# Editing a nanobody against a bacterial response regulator

Target, a bacterial response regulator: MIKRILVIDDDEAIRKVFLLALEGTSFQVDTVSSGEKGIEMVQEQSYDLIYIDLKMPGMNGVDTLKKIRKINPDIPVYIITAYYGEFADQLTKAQADGLNFELMMKPLTMDQIVCLTRGILEGSTLY

Starting nanobody, numbered sequentially like the target: EVKLVESGGGLVQPGGSLRLSCAASGSTSNFLLMGWYRQTPGKQRDLVADIVYYKYITYGDSVKGRFTISRDNTKNTVYLQMNSLKPEDTAVYYCYGLDDFSEHYWGQGTQVTVSS

Co-folded model of the target and the binder:
Amino acid sequence: MIKRILVIDDDEAIRKVFLLALEGTSFQVDTVSSGEKGIEMVQEQSYDLIYIDLKMPGMNGVDTLKKIRKINPDIPVYIITAYYGEFADQLTKAQADGLNFELMMKPLTMDQIVCLTRGILEGSTLY
Amino acid sequence: EVKLVESGGGLVQPGGSLRLSCAASGSTSNFLLMGWYRQTPGKQRDLVADIVYYKYITYGDSVKGRFTISRDNTKNTVYLQMNSLKPEDTAVYYCYGLDDFSEHYWGQGTQVTVSS
């Protein structure tokens, strides 16, 4: 069964980096430019892993995840963030309130994207 | 402070060639992507070419087969070889970079003019 990944990031260059990092894998990668479109994609098909950029115009990554969790409580989700991002308090509060997600910390590398994705979707891999 | 500095622009006759260079200066940065955009008066910047890392390349449709992008990661430098230049290639060419913290960088631009 083909594993499906959704990348939600308003930055076209970042979406391109994910597509190119994962092109050598067997995974199907869909990208969308907004939280709203990401929610629509999750309603329309199943995903095995979701990456969400934290800082997006309109609906940010935490708000996007809250709505996705109403559709599917269990999909692995990684929110992409800088260590000292402006949303640190919101992330801490969301986790304290039981919102289920992990963090993918900048700086981003192509090796990090591939290694993390394979580790999640193909079983345990050392970080 | 990281700066992108373009060079190599100028005036050239139709059918000619130019090579643009762009170097990152300042503190070290790891660029995921570097590339070139161009802008004519009254229009938005259009992608000319970009390169992810040093091998995954995208070209704008109007430059395919004529322009070649390359990158030297050891010098944090990107190049644009422009061959078979046409008057419609006249524009300000901007260097662009995306670092591994998702920060965007733009150069000041260099004028390329293709005219008889």

Every structure, gain, loss and tie described here is computed rather than measured.

## Y56W + S102M

Binder Y56, in CDR2, rests on target L20 and E23, while CDR3's S102 touches target I14 and hydrogen-bonds to K106. What binding is expected relative to the parent, the best design so far?

Prediction: Likely impaired. The variant has no reliable pose to read contacts from. Methionine cannot replace serine's hydroxyl and both edits add bulk, so either could be responsible.

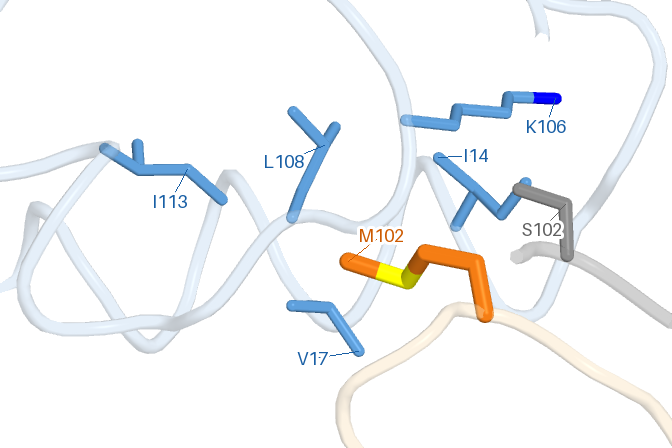
S102M near target I14, K106 and L108, with the old side chain gray, the new one orange and target residues blue. Dashes in these pictures mark polar contacts in a single prediction; a bond that most other predictions lack is treated as absent in the text.

## L32P + Y56G

Binder L32, in CDR1, lies against target V17, and Y56 covers target L20 and E23. Does this pair hurt or help?

Prediction: It hurts badly, leaving the binder's placement uncertain. Proline restricts the backbone and glycine removes a side chain, so the loops may lose both shape and packing.

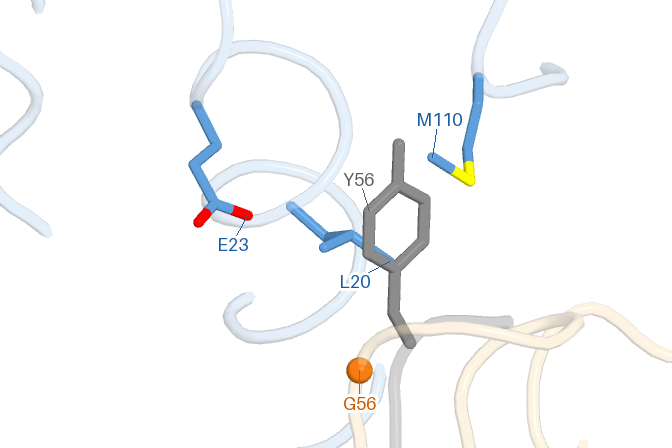
Y56G beside target L20, E23 and M110.

## L32I + L98Q

Binder L32 meets target V17, and CDR3's L98 meets A13 and I14 on the same helix. What happens to the bound state?

Prediction: It is destabilised, and no dependable pose emerges. Polar glutamine may suit this nonpolar patch poorly, though isoleucine's different branching could also matter.

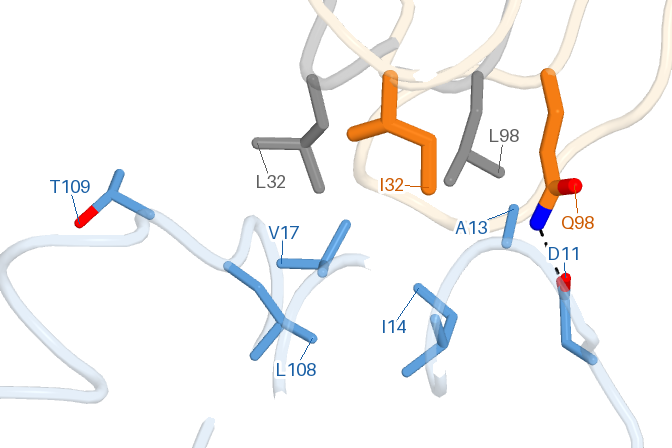
L98Q and L32I around target A13, I14 and V17.

## Y56L + T58K

In CDR2, binder Y56 contacts target L20 and E23, and T58 grazes target K16. How should the variant compare with the parent?

Prediction: Binding is likely weaker, with the pose unresolved. A lysine near target K16 could bring charge repulsion, but its effect cannot be separated from that of Y56L.

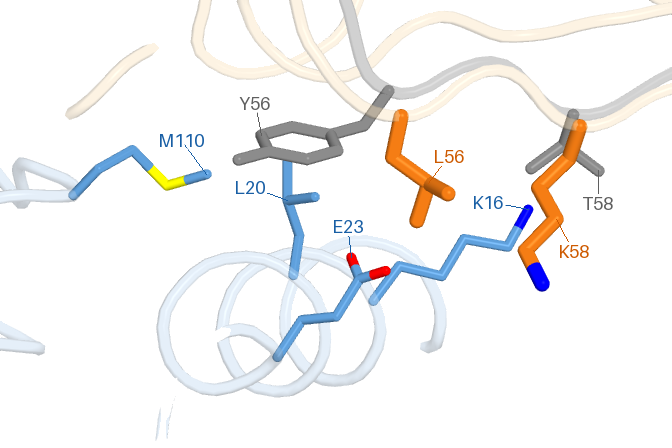
Y56L and T58K near target K16, L20 and E23.

## Y56V + F101Y

Binder Y56 sits on target L20 and E23, while CDR3's F101 leans on target loop residues K106 and P107. Do these edits help binding or hurt it?

Prediction: They help, and the variant becomes the parent. Y101 keeps the ring's contacts, whereas V56 makes no lasting contact. Binder L33, V52 and K55 gain packing on target K16, M110 and L20, respectively. A smaller residue at 56 may let CDR2 settle differently, though the added hydroxyl at 101 could contribute too.

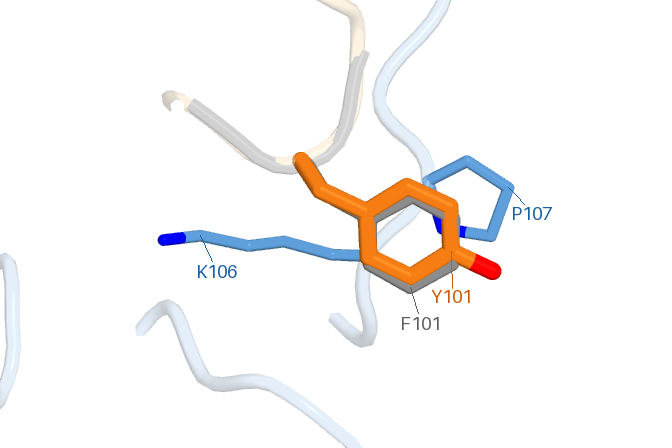
F101Y against target K106 and P107.

## L32H + V52Y

Binder L32 touches target V17 and L108, and CDR2's V52 touches target L20 and M110. How is the bound state affected?

Prediction: It is strongly destabilised, with no convincing pose. Both edits put larger, more polar rings against a hydrophobic surface that probably prefers compact aliphatic groups.

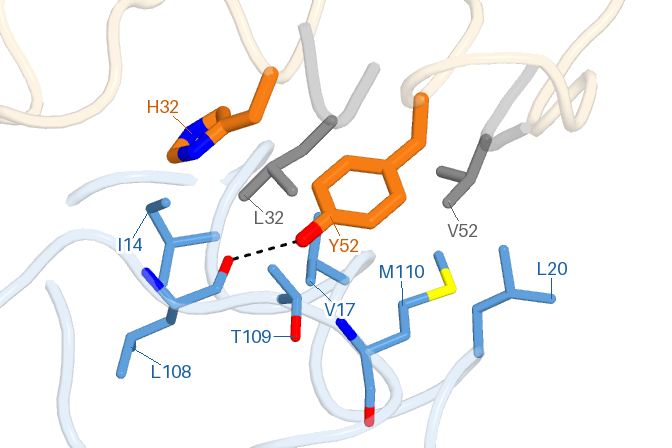
V52Y and L32H among target V17, L20, L108 and M110.

## D100G

Binder D100, in CDR3, packs against target P107 and forms a backbone-to-backbone hydrogen bond with L108. What is the expected result?

Prediction: Binding likely improves, and G100 is carried forward. The backbone bond survives without the P107 contact. Binder L32 gains target T109 and V56 gains L20, while L33 loses K16, and K55 loses L20 and its salt bridge to E23. Glycine may ease the backbone fit or avoid the cost of partly burying an unpaired charge.

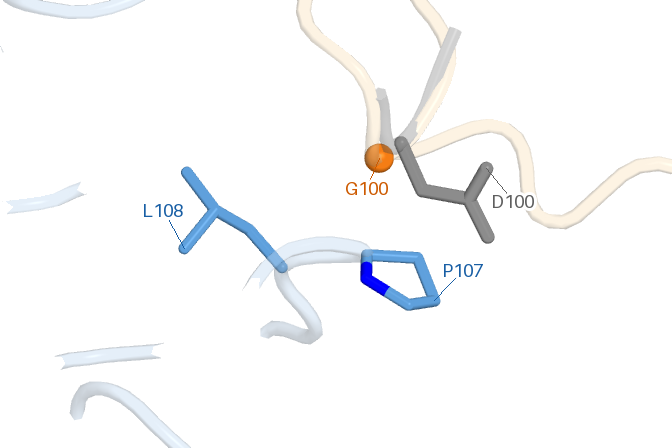
D100G beside target P107 and L108.

## V52W + Y96Q

Binder V52 lies on target L20 and M110, while CDR3's Y96 only brushes target A13. Is the pair a help or a hindrance?

Prediction: It hurts. W52 keeps both contacts and adds target V17, but Q96 has no steady partner. Binder K55 regains its salt bridge to target E23 and I57 reaches L20, while L32 loses T109 and V56 loses L20. Tryptophan may displace its neighbours, although Y96Q could share the blame.

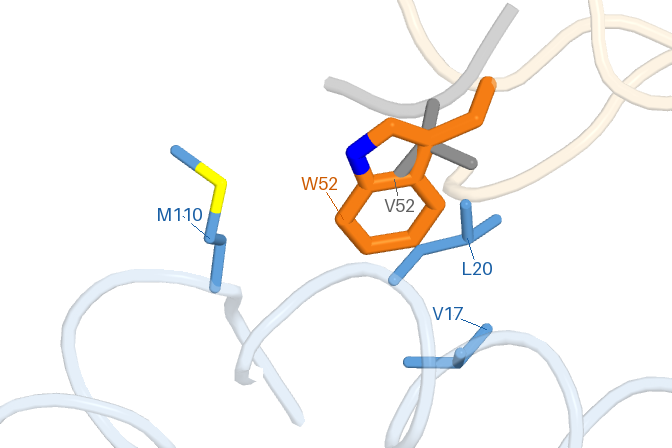
V52W against target V17, L20 and M110.

## N30T + L33F

In CDR1, binder N30 hydrogen-bonds to the backbone of target L108, and L33 lightly touches target K16 and V17. What is the impact on the complex?

Prediction: It is destabilised. T30 loses the hydrogen bond, and F33 packs against target A13. Binder K55 and I57 pick up target L20 as V56 leaves it, and K55 pairs with E23. These gains may not repay the lost bond, or the new ring may fit poorly.

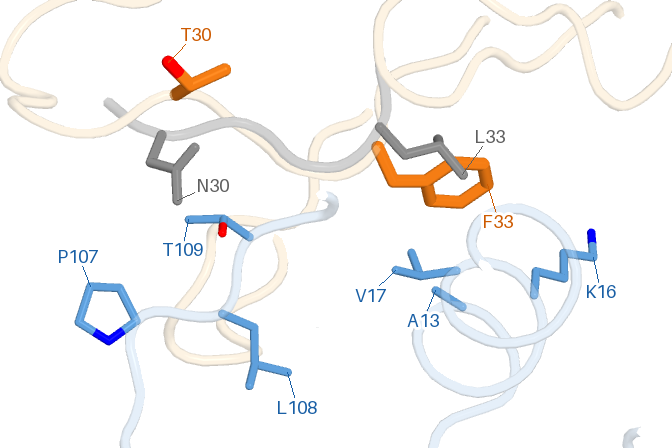
L33F and N30T near target A13, K16, V17 and L108.

## V56R

Binder V56 rests against target L20. How is arginine expected to compare?

Prediction: Binding is likely comparable, so the parent stays. R56 keeps the packing and adds a hydrogen bond to the backbone of target L20. The cost of ordering a long, well-hydrated side chain may offset that bond.

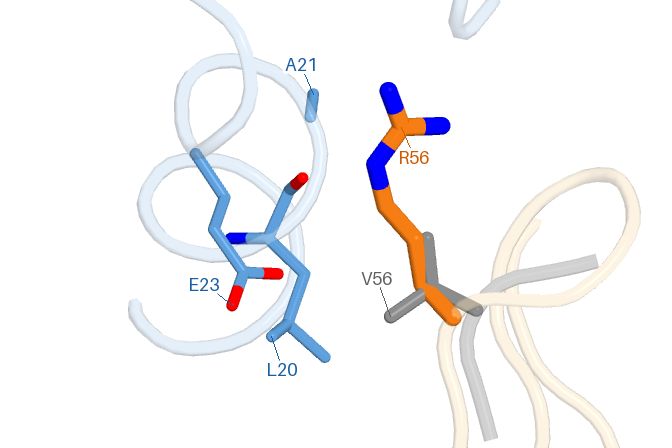
V56R near target L20, A21 and E23.

## V52F + L98I + S102Y + H104N

Binder V52 contacts target L20 and M110, and L98 contacts target A13 and I14. Further along CDR3, S102 touches target I14 and hydrogen-bonds to K106, while H104 packs and hydrogen-bonds with target D11. Does changing all four hurt or help?

Prediction: It hurts severely, and the model finds no trustworthy pose. Rings at 52 and 102 may crowd the interface, but no single edit can be blamed.

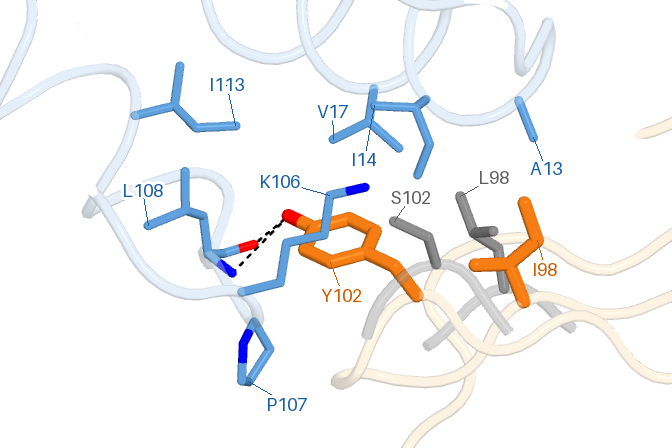
S102Y and L98I near target A13, I14 and K106.

## Y54D + K55R + V56R + T58L

In CDR2, binder Y54 touches target M110 and hydrogen-bonds to D111, and K55 has no steady partner. V56 lies on target L20, and T58 skims K16 and L20. How does the bound state respond?

Prediction: It is stabilised, and all four edits are kept. D54 and R55 make no stable contact. R56 packs on target L20 and hydrogen-bonds to the L20 and A21 backbone. L58 lies against target K16, which also gains a hydrogen bond from binder framework residue Y37.

V56R alone made little difference, so the gain probably needs at least one of its companions. Leucine covering the hydrocarbon stem of target K16 is a plausible contribution.

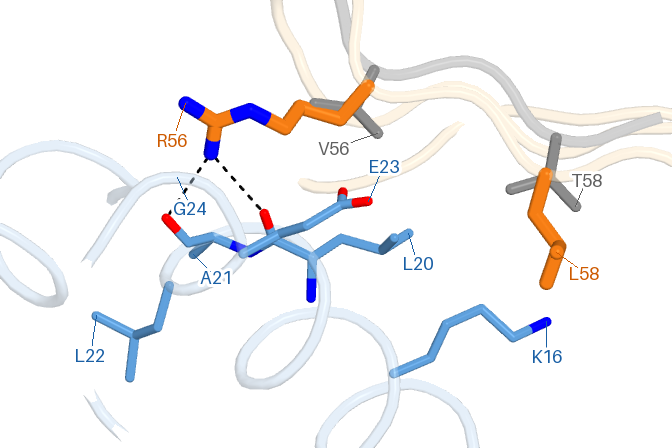
V56R and T58L by target K16, L20 and A21.

## Y53E + S102G

Binder Y53, in CDR2, packs against target M110, and S102 touches target I14 and hydrogen-bonds to K106. What is expected relative to the parent?

Prediction: Binding likely improves, making this the new parent. E53 still contacts target M110, which binder R56 now reaches too. G102 gives up the hydrogen bond and only grazes target D11 and I14. The contacts do not readily explain the gain, though glycine may relax CDR3.

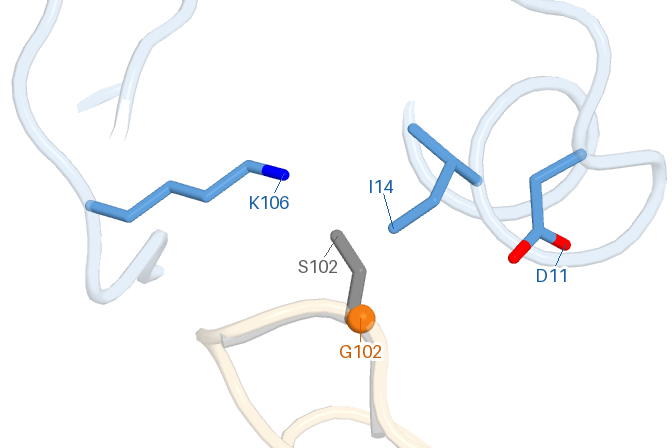
S102G near target D11, I14 and K106.

## L33E + L58I + Y96R + Y101N

Binder L33 meets target V17, L58 meets K16 and L20, Y96 brushes A13, and Y101 rests on K106 and P107. Will this set help or hurt?

Prediction: It hurts greatly, and the binding arrangement is uncertain. Placing a charge beside target V17 and removing the ring from P107 are both plausible costs, though neither is isolated.

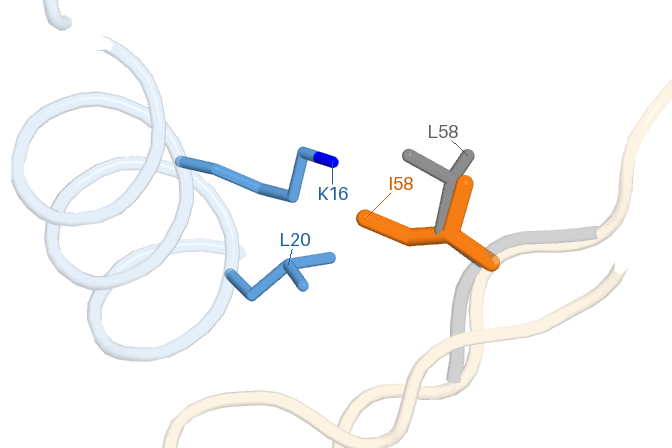
L58I, laid onto the parent's pose, near target K16 and L20.

## V52Y + E53P

Binder V52 nestles among target V17, L20 and M110, and E53 touches M110. What becomes of the bound state?

Prediction: It is greatly destabilised. Y52 retains only target L20, while P53 still touches M110. Binder R56 trades target M110 for a salt bridge to E23, L33 loses V17, and Y37 loses its bond to K16. Every variant with a ring at 52 has fared worse, suggesting limited room, though proline may also distort CDR2.

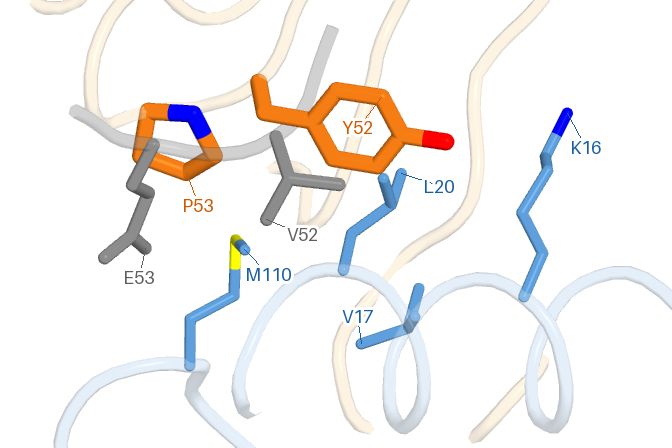
V52Y and E53P around target V17, L20 and M110.

## L32I + H104Y

Binder L32 contacts target V17, L108 and T109, while H104 packs against and hydrogen-bonds to target D11. How should this variant fare?

Prediction: Binding is likely much impaired, with no reliable pose. L32I has now appeared in two weaker variants, hinting that leucine's shape matters. Tyrosine may also be too long to preserve the bond to target D11.

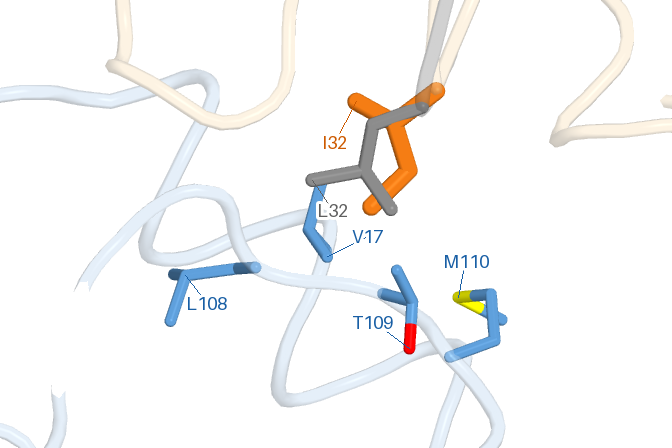
L32I among target V17, L108, T109 and M110.

## E53Y + I57P

Binder E53 touches target M110, and I57, also in CDR2, skims target L20. Do these edits hurt or help?

Prediction: They help, and both are kept. The restored Y53 packs against target M110, while P57 has no steady contact. Binder R55 gains a hydrogen bond to the target L20 backbone, and L33 shifts from V17 to A13 and K16. Binder Y37 loses target K16, and R56 loses M110. Proline may favour a useful loop shape, and a ring suits methionine, but the earlier gain with Y53E + S102G cautions against crediting tyrosine alone.

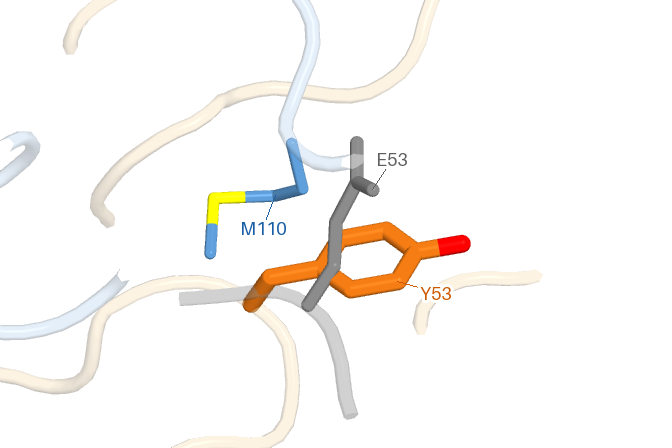
E53Y beside target M110.

## The resulting design

The best design overall carries Y54D + K55R + Y56R + I57P + T58L + D100G + F101Y + S102G. It is predicted to bind far better than the start, with a confidently modelled interface.

Final nanobody: EVKLVESGGGLVQPGGSLRLSCAASGSTSNFLLMGWYRQTPGKQRDLVADIVYDRRPLYGDSVKGRFTISRDNTKNTVYLQMNSLKPEDTAVYYCYGLDGYGEHYWGQGTQVTVSS

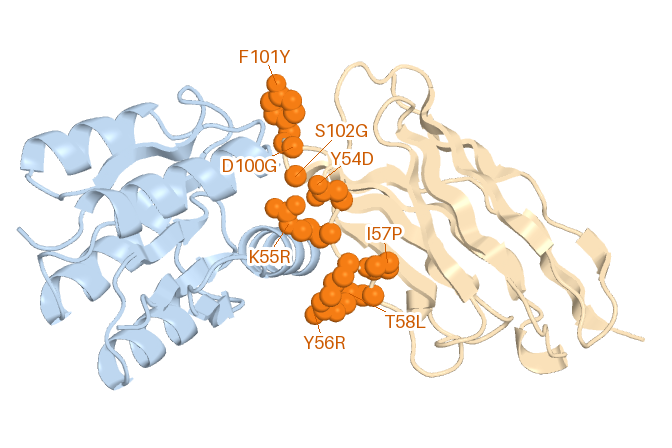
The final complex, with the target pale blue, the binder pale orange and side chains that differ from the start as orange spheres.

## What does this target want from a binder?

The predictions favour compact aliphatic side chains against the target's hydrophobic surface. Binder L32 covers target V17, L108, T109 and M110, V52 fits among V17, L20 and M110, and L98 covers A13 and I14. Rings serve at binder 53, against target M110, and at 101, against K106 and P107.

Around this core, the favoured design matches the target's polar groups. Binder D50, never edited, forms a salt bridge with target K16, flanked by binder L33 and L58. Binder R55 hydrogen-bonds to the target L20 and A21 backbone, R56 pairs with E23, and H104 bonds to D11. Glycine suits binder 100, where the backbone makes the bond to target L108, and is accommodated at 102.

The predictions discourage aromatic residues at binder 52, bulk at 102, lysine at 58, and replacing L32, L98 or H104. These warnings all come from combined edits, so each is less certain for its position alone.